The target is a winged helix-turn-helix transcriptional regulator from Clostridia, possibly a single domain of it.

Target sequence: MTDSDYARICKALGDGIRIKIFNILKKDKLTAYKILGKFDITQPTLSYHMRILTQSGLINAQKDGRWTYYSIDQTALEDFLDFLKS

Starting nanobody, numbered sequentially along the chain: QVQLQESGGGLVQAGGSLRLSCAASGSTDSIFYVGWYRQAPGKEREFVAGIFSEGKTLYADSVKGRFTISRDNDTVYLQMNSLKPEDTAVYYCAAIDDDDFLFAENYDYWGQGTQVTVSS

Co-folded model of the target and the binder:
């Protein structure tokens, strides 16, 4: 990853709601329907945050049949942790 | 294939009510979520309300308590009460076949829109 990629990850994690979303995804992948059900927020608010998280590369969106699952990209996370420690 | 047709728009005084309909035809059993969006001149399209096939509803903060979304068979309704001039827009219904409902650009089907004009 480039310095620009790392900056996008920092911006993605620089929000209280996005940190909470990241934390619930540590346990398991979740659909948009399930993520929305865990927060008292609107569809546009969740859409905004999920776009930032997925565009950062930290969170993947993957279709499985009619469902879209969001999950942590473990490779991107490990690369970012290595960057911080380097 | 699914076709969506909005109806029920018109001119109404502030404080008034309108009921929009979104009639779906074609292979409607595949529909997962129907959303209402609106677009005022010079503004970006914004979410208004939506309904999942299992009946759960969602609302934008700007319309909570004033608008009610419902469904009867293949027709989705938007009951709009206590209308304000800022509700003036073209209202679109949109449908998606899967759980990818967060992003308007991913919706499979769109109606052509119905104009709602709220005069002061």
């Amino acid at each position: 990853m480039t310095d620009s990629d790392y900056a996008r990850i920092c911006k993605a994690l620089g929000d209280g709601i996005r940190i909470k979303i990241f934390n619930i995804l540590k346990k398991d992948k979740l659909t948009a329907y399930k993520i929305l059900g865990k927060f008292d927020i609107t569809q546009p608010t969740l859409s905004y945050h999920m776009r930032i998280l997925t565009q950062s590369g930290l969170i993947n969106a993957q279709k499985d049949g009619r469902w879209t699952y969001y999950s942590i990209d473990q490779t991107a996370l490990e690369d970012f942790l290595d960057f911080l420690k380097s | 294939q699914v076709q969506l047709q909005e109806s029920g728009g018109g001119l109404v005084q502030a404080g008034g009510s309108l009921r929009l309909s979104c009639a779906a035809s074609g292979s409607t059993d595949s529909i997962f979520y129907v959303g209402w969006y609106r677009q005022a001149p010079g503004k970006e399209r914004e979410f208004v309300a939506g309904i999942f096939s299992e009946g759960k509803t969602l609302y934008a903060d700007s319309v909570k308590g004033r608008f009610t979304i419902s469904r009867d068979n293949d027709t989705v309704y938007l009951q709009m009460n206590s209308l304000k001039p800022e509700d003036t827009a073209v209202y679109y219904c949109a449908a998606i076949d899967d759980d990818d409902f967060l992003f308007a650009e991913n919706y499979d089907y769109w109606g052509q829109g119905t104009q709602v004009t709220v005069s002061s």

All structures and binding effects here are computed and have yet to be tested by experiment.

## Trial 1

The binder receives phenylalanine in place of Tyr59, asparagine in place of Phe101 and arginine in place of Tyr107. Tyr59 grazes target Thr42, Phe101 rests against target Ala32, Tyr33, Leu36 and Gln43, and Tyr107 hydrogen-bonds to that glutamine.

The set is predicted to be very damaging, with no reliable binding pose. Losing the Phe101 ring from a largely nonpolar patch is a plausible cause.

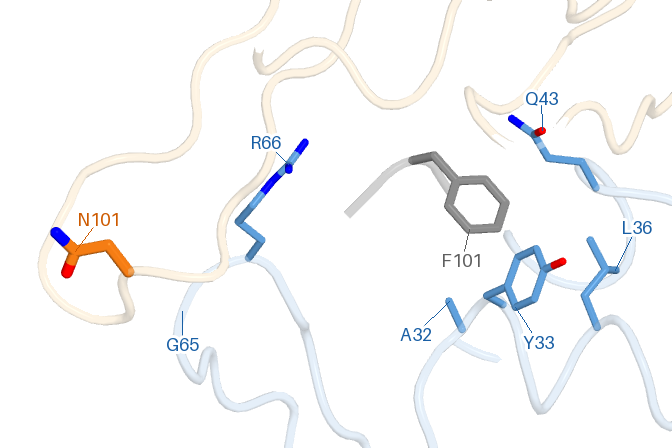
Asparagine in place of Phe101, overlaid on the earlier pose near target Ala32, Tyr33, Leu36 and Gln43, with the old side chain gray, the new one orange and target residues blue. In every panel, a dashed line is a polar contact in that particular model; the discussion ignores those that don't recur across predictions.

## Trial 2

Asparagine goes in place of CDR2 Leu58, which packs against target Leu36, and glutamate in place of CDR3 Asp97, whose backbone hydrogen-bonds to target Arg66.

Computed binding goes up, and this design becomes the current lead. Glu97 keeps the backbone bond, while Asn58 only brushes target Leu36 and Gln43. Binder Asp99 gains contacts with target Ala32 and the Tyr33 backbone, which may outweigh the lost bond between binder Tyr37 and target Gln43.

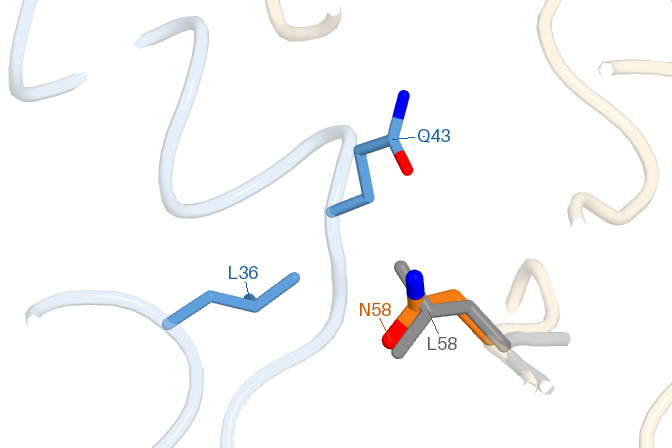
Asparagine in place of Leu58, with target Leu36 and Gln43.

## Trial 3

This trial puts arginine in place of binder Tyr33, glutamate in place of Tyr59 and proline in place of Phe103. The tyrosines contact target Gln43 and, lightly, Thr42, respectively; Phe103 lies against target Ser47 and Arg51.

The combination is predicted to be severely harmful, and no dependable pose emerges. Three aromatic rings disappear at once, and proline may also distort CDR3.

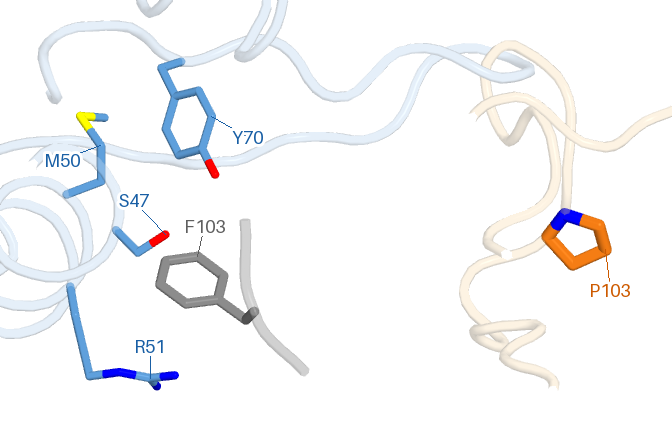
Proline in place of Phe103, overlaid on the earlier pose near target Ser47, Met50 and Arg51.

## Trial 4

The binder takes isoleucine in place of Tyr33, tyrosine in place of Phe52 and aspartate in place of Asn58. Its Tyr33 hydrogen-bonds to target Gln43, Phe52 packs against target Tyr33, and Asn58 skims target Leu36 and Gln43.

Computed binding falls steeply, leaving the pose uncertain. Isoleucine may cover the glutamine less well than a flat ring, though either other substitution could contribute.

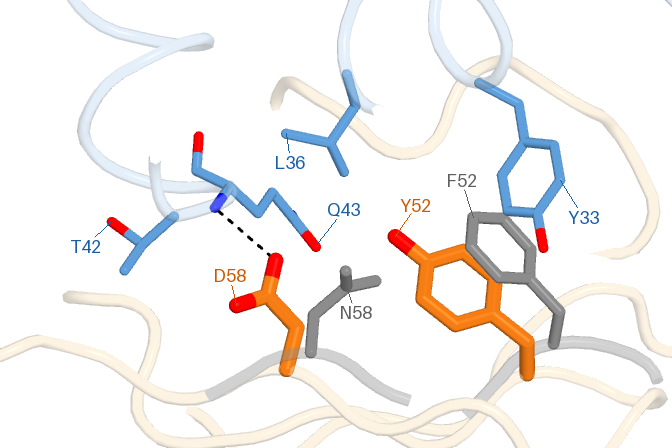
Aspartate in place of Asn58 and tyrosine in place of Phe52, with target Tyr33, Leu36, Thr42 and Gln43.

## Trial 5

CDR3 receives tyrosine in place of Asp98, valine in place of Asp99 and methionine in place of Asp100. The outer aspartates form salt bridges with target Lys63, while Asp99 contacts target Ala32, Tyr33, Arg66 and Trp67.

These substitutions are predicted to be highly damaging and yield no trustworthy pose. Stripping three negative charges probably suits this basic part of the target poorly.

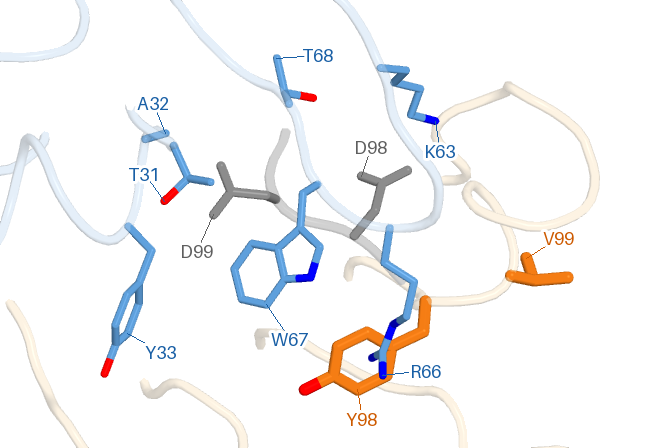
Valine in place of Asp99 and tyrosine in place of Asp98, overlaid on the earlier pose near target Lys63, Arg66 and Trp67.

## Trial 6

Serine goes in place of binder Asp29, which has no stable target contact, and arginine in place of Lys56, which just reaches target Tyr33.

The pair is predicted to be harmless but no advance, so the current lead stands. Ser29 makes no lasting contact either, and Arg56 packs against the target tyrosine without evident benefit.

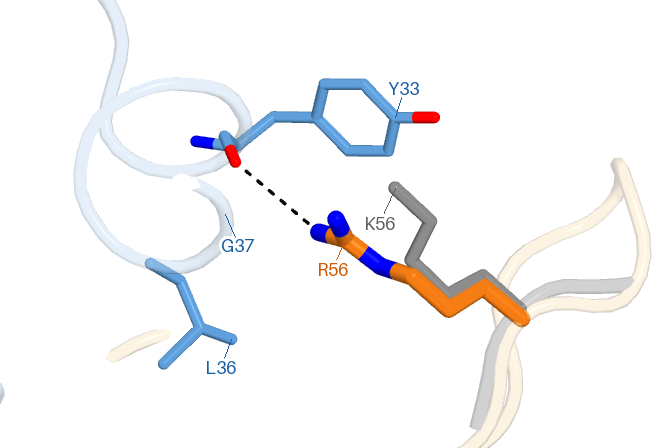
Arginine in place of Lys56, with target Tyr33, Leu36 and Gly37.

## Trial 7

The substitutions are serine in place of binder Tyr33, glutamine in place of Glu54 and glutamine in place of Tyr59. Binder Tyr33 and Glu54 hydrogen-bond to target Gln43 and Tyr33, respectively, and Tyr59 grazes target Thr42.

Computed binding goes down sharply, with no credible pose. Serine may be too small to replace the ring against the target's Gln43.

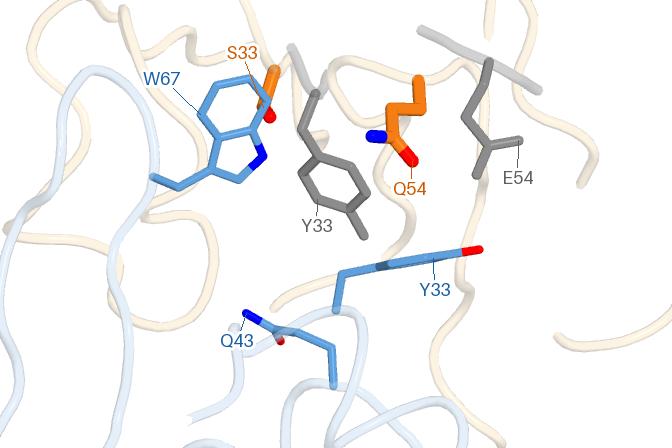
Glutamine in place of Glu54 and serine in place of binder Tyr33, with target Tyr33, Gln43 and Trp67.

## Trial 8

Here the binder has lysine in place of Tyr59, asparagine in place of Asp98 and tyrosine in place of Asp100. Tyr59 lies at the edge of target Thr42, both aspartates pair with target Lys63, and Asp100 also bonds to target Thr68.

The result is predicted to be very harmful, and the pose is unresolved. Neither replacement for the aspartates can form a salt bridge, a possible explanation.

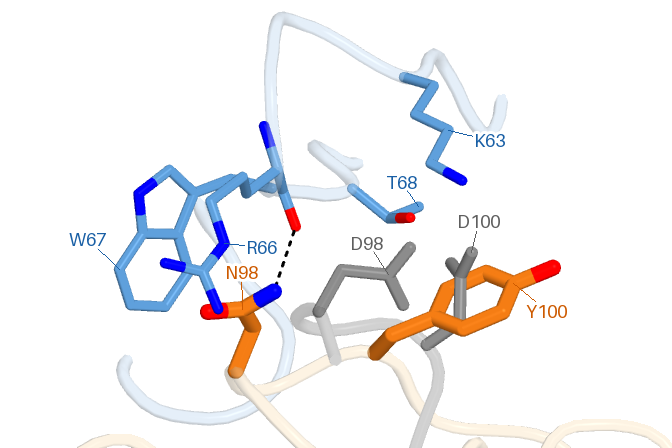
Asparagine in place of Asp98 and tyrosine in place of Asp100, with target Lys63, Arg66, Trp67 and Thr68.

## Trial 9

The binder gets glycine in place of both Lys56 and Asn58, which lightly touch the target around Tyr33 and Leu36. It also gets tyrosine in place of Phe103, which packs against target Ser47 and Arg51.

Computed binding goes down. Tyr103 keeps that packing and adds hydrogen bonds to the backbone of both residues, but the glycines make no steady contact. A more flexible CDR2 may cost more than the new bonds return.

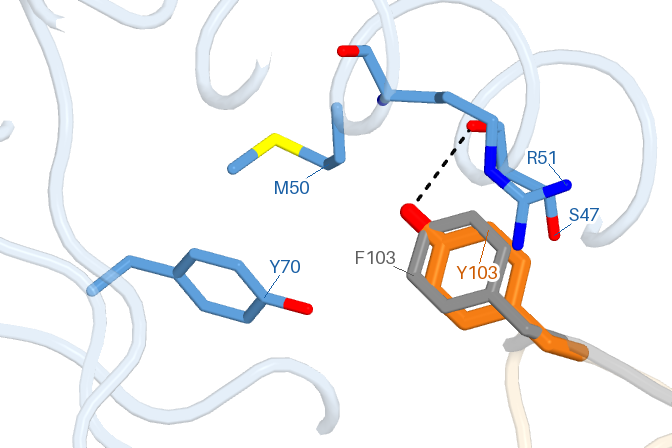
Tyrosine in place of Phe103, with target Ser47, Met50, Arg51 and Tyr70.

## Trial 10

This trial introduces aspartate in place of Glu54, arginine in place of Lys56 and serine in place of Asp98. Glu54 hydrogen-bonds to target Tyr33, which Lys56 brushes, and Asp98 contacts target Lys63 and Arg66.

The set is predicted to be advantageous and becomes the current lead. Asp54 keeps the hydrogen bond, and Arg56 packs against target Tyr33 and bonds to its backbone. Ser98 stays against target Arg66 but gives up the Lys63 salt bridge, which appears dispensable. Since Arg56 brought no gain in trial 6, the benefit may depend on the accompanying substitutions.

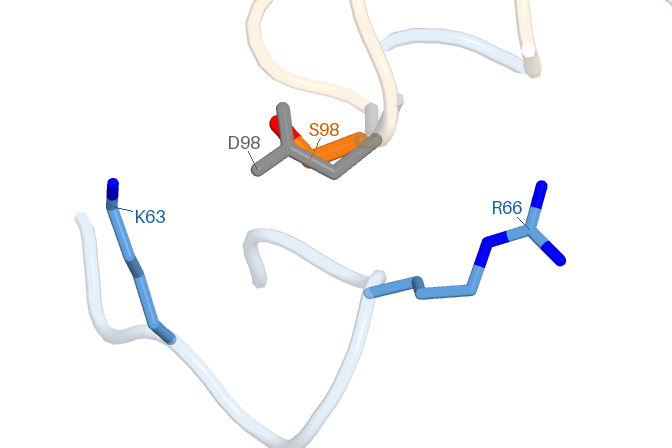
Serine in place of Asp98, with target Lys63 and Arg66.

## Trial 11

The binder receives isoleucine in place of Thr28, tryptophan in place of Tyr33 and valine in place of Ala104. Of these, only Tyr33 steadily engages the target, through packing and a hydrogen bond with Gln43.

Computed binding rises, making this the current lead. Trp33 packs against target Gln43 without the hydrogen bond, Val104 grazes it, and Ile28 makes no stable contact. Binder Phe32 and Phe52 gain packing on target Tyr33 and Leu36, respectively, and Asn58 bonds to the target Ile41 backbone, while Asp99 leaves target Ala32. The larger ring may reseat the loops, although its effect is not isolated.

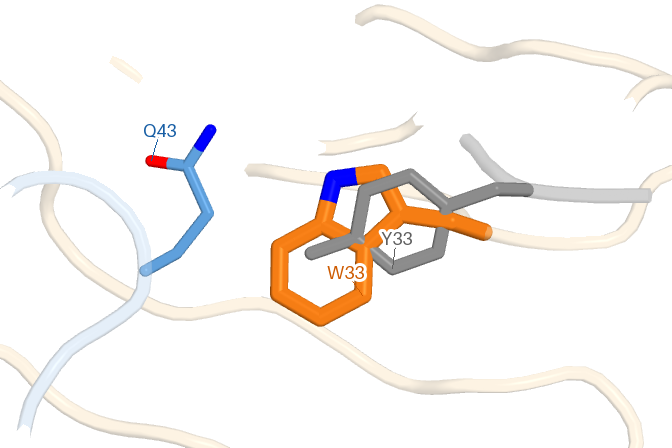
Tryptophan in place of binder Tyr33, with target Gln43.

## Trial 12

Isoleucine goes in place of binder Trp33, threonine in place of Phe52 and tyrosine in place of Phe103. The outgoing rings lie against target Gln43, the Tyr33 and Leu36 pair, and Arg51, respectively.

A large loss of binding is predicted, without a reliable pose. The small branched side chains at 33 and 52 probably cannot reproduce the aromatic packing.

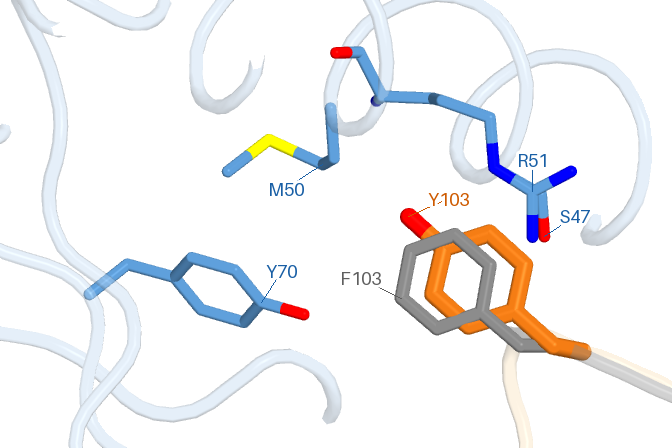
Tyrosine in place of Phe103, with target Ser47, Met50, Arg51 and Tyr70.

## Trial 13

The binder takes tryptophan in place of Tyr59, aspartate in place of Ser98 and proline in place of Tyr107. These residues respectively graze target Thr42, pack against Arg66 and hydrogen-bond to Gln43.

This is predicted to be strongly damaging, and no pose is convincing. Earlier leads carried Asp98, so suspicion falls on the added bulk at 59 or the proline, which cannot supply the tyrosine's hydrogen bond.

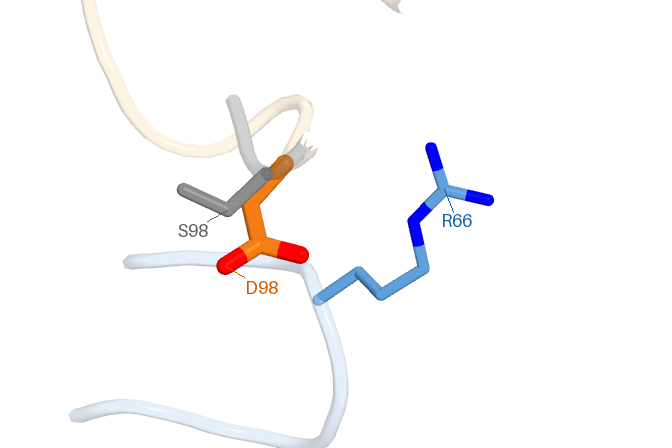
Aspartate in place of Ser98, overlaid on the earlier pose near target Arg66.

## Trial 14

CDR3 gets tryptophan in place of Phe101 and methionine in place of Leu102. Phe101 packs against target Ala32, Tyr33, Leu36 and Gln43, and Leu102 against target Ala32, Leu46, Ser47 and Met50.

The pair is predicted to be harmful. Those contacts persist, with Trp101 also reaching target Leu46 and Met102 reaching target Tyr70. The contacts do not explain the decline; the original shapes may simply fit better.

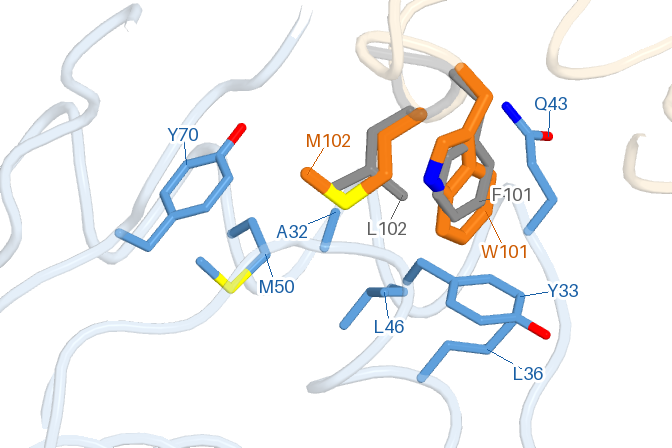
Methionine in place of Leu102 and tryptophan in place of Phe101, with target Ala32, Tyr33, Leu36, Leu46, Met50 and Tyr70.

## Trial 15

The substitutions are leucine in place of binder Arg56, glycine in place of Ser98 and valine in place of Phe103. The original residues pack against target Tyr33, Arg66 and Arg51, respectively.

Computed binding drops substantially. Leu56 retains its packing, but Gly98 scarcely reaches target Arg66 and Val103 loses steady contact. Binder Ser30, Glu97 and Asp99 all lose their backbone bonds with that arginine, suggesting that this edge of the interface loosens.

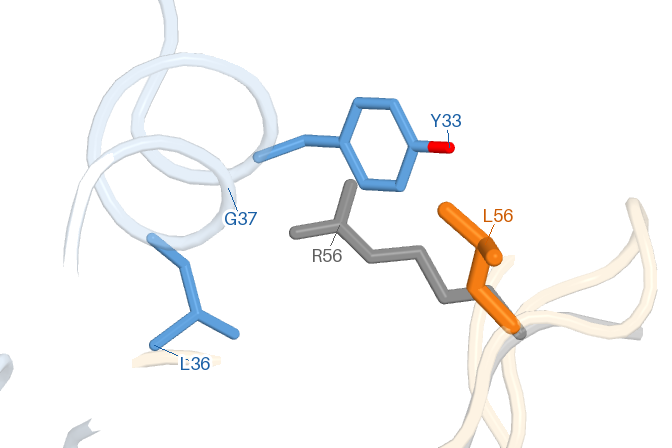
Leucine in place of Arg56, with target Tyr33, Leu36 and Gly37.

## Trial 16

The binder has glutamine in place of Phe52, leucine in place of Arg56 and aspartate in place of Phe101. All three originals pack against target Tyr33, and both phenylalanines also touch target Leu36.

Together they are predicted to be severely damaging, with no dependable pose. Polar groups, especially a carboxylate, are likely a poor match for this nonpolar helix face.

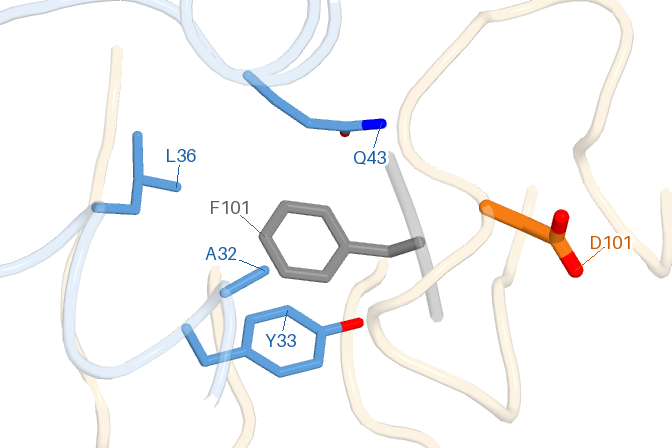
Aspartate in place of Phe101, with target Ala32, Tyr33, Leu36 and Gln43.

## Trial 17

Leucine goes in place of binder Trp33, which rests on target Gln43, and aspartate in place of Leu102, which sits among target Ala32, Leu46, Ser47 and Met50.

Computed binding falls far, and the pose cannot be assigned with confidence. Burying a charge at 102 is probably costly, and losing the ring at 33 may add to the cost.

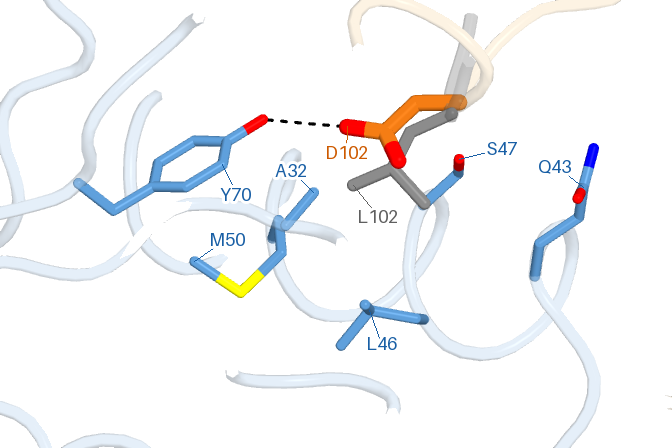
Aspartate in place of Leu102, with target Ala32, Leu46, Ser47 and Met50.

## Trial 18

This trial puts glycine in place of binder Ser30 and leucine in place of Ser98. Both serines meet target Arg66, the first by a backbone hydrogen bond and the second by packing.

The pair is predicted to be very harmful. Leu98 still packs against the arginine, but Gly30 only brushes it, and binder Asp99 loses its backbone pairing there. Added flexibility or bulk may misalign these bonds.

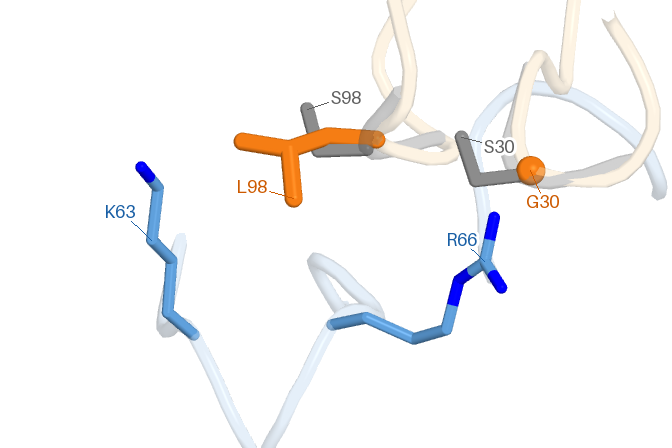
Leucine in place of Ser98 and glycine in place of Ser30, with target Lys63 and Arg66.

## Trial 19

The binder receives alanine in place of Ser30, lysine in place of Phe32 and aspartate in place of Leu102. Ser30 bonds to target Arg66, Phe32 lies against target Tyr33 and Trp67, and Leu102 contacts target Ala32, Leu46, Ser47 and Met50.

Computed binding goes down steeply, with no credible pose. As in trial 17, a charge replaces a nonpolar anchor, here at two sites, which probably accounts for much of the loss.

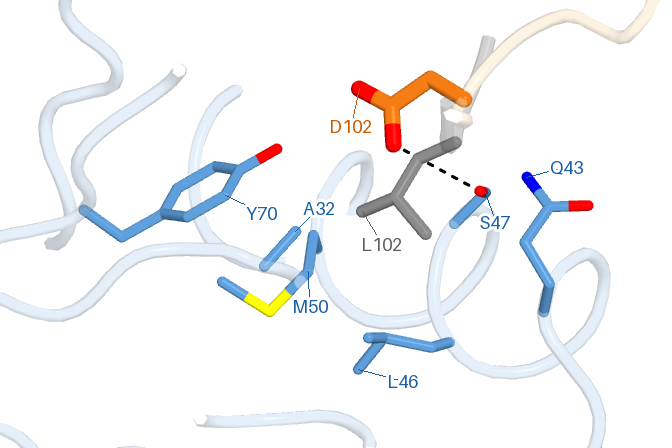
Aspartate in place of Leu102, with target Ala32, Leu46, Met50 and Tyr70.

## Final design

The best design is that of trial 11, which also carries the substitutions of trials 2 and 10. It is predicted to bind far better than the start, with a confidently modelled interface.

Final sequence: QVQLQESGGGLVQAGGSLRLSCAASGSIDSIFWVGWYRQAPGKEREFVAGIFSDGRTNYADSVKGRFTISRDNDTVYLQMNSLKPEDTAVYYCAAIESDDFLFVENYDYWGQGTQVTVSS

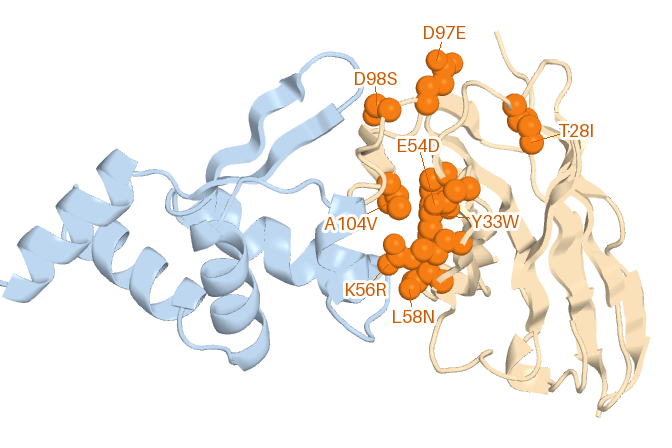
The final complex, with the target pale blue, the binder pale orange and the side chains that differ from the start as orange spheres.

## What the predictions favor

The predictions favor a nonpolar center, with binder Phe101 and Leu102 against the target helices bearing Ala32, Tyr33, Leu36, Leu46 and Met50. Around it they favor aromatic rings: binder Phe32 and Phe52 on target Tyr33, Trp33 on target Gln43 and Phe103 on target Arg51.

Polar contacts complete the preferred interface. Binder Asp54 and Arg56 flank target Tyr33, Asn58 and Tyr107 hydrogen-bond with target Gln43, and Glu105 and Lys64 form salt bridges with target Arg51 and Asp40. The backbone at binder positions 30, 97 and 99 holds target Arg66, with serine favored at 30 and 98.

The predictions argue against polar or enlarged side chains at 101 and 102, nonaromatic residues at binder position 33, stripping the CDR3 acids together, and glycine or proline at contact positions. Every variant replacing binder Tyr59 also fares badly, though its light contact does not explain why. Because substitutions always come in groups, each single-position preference remains an inference.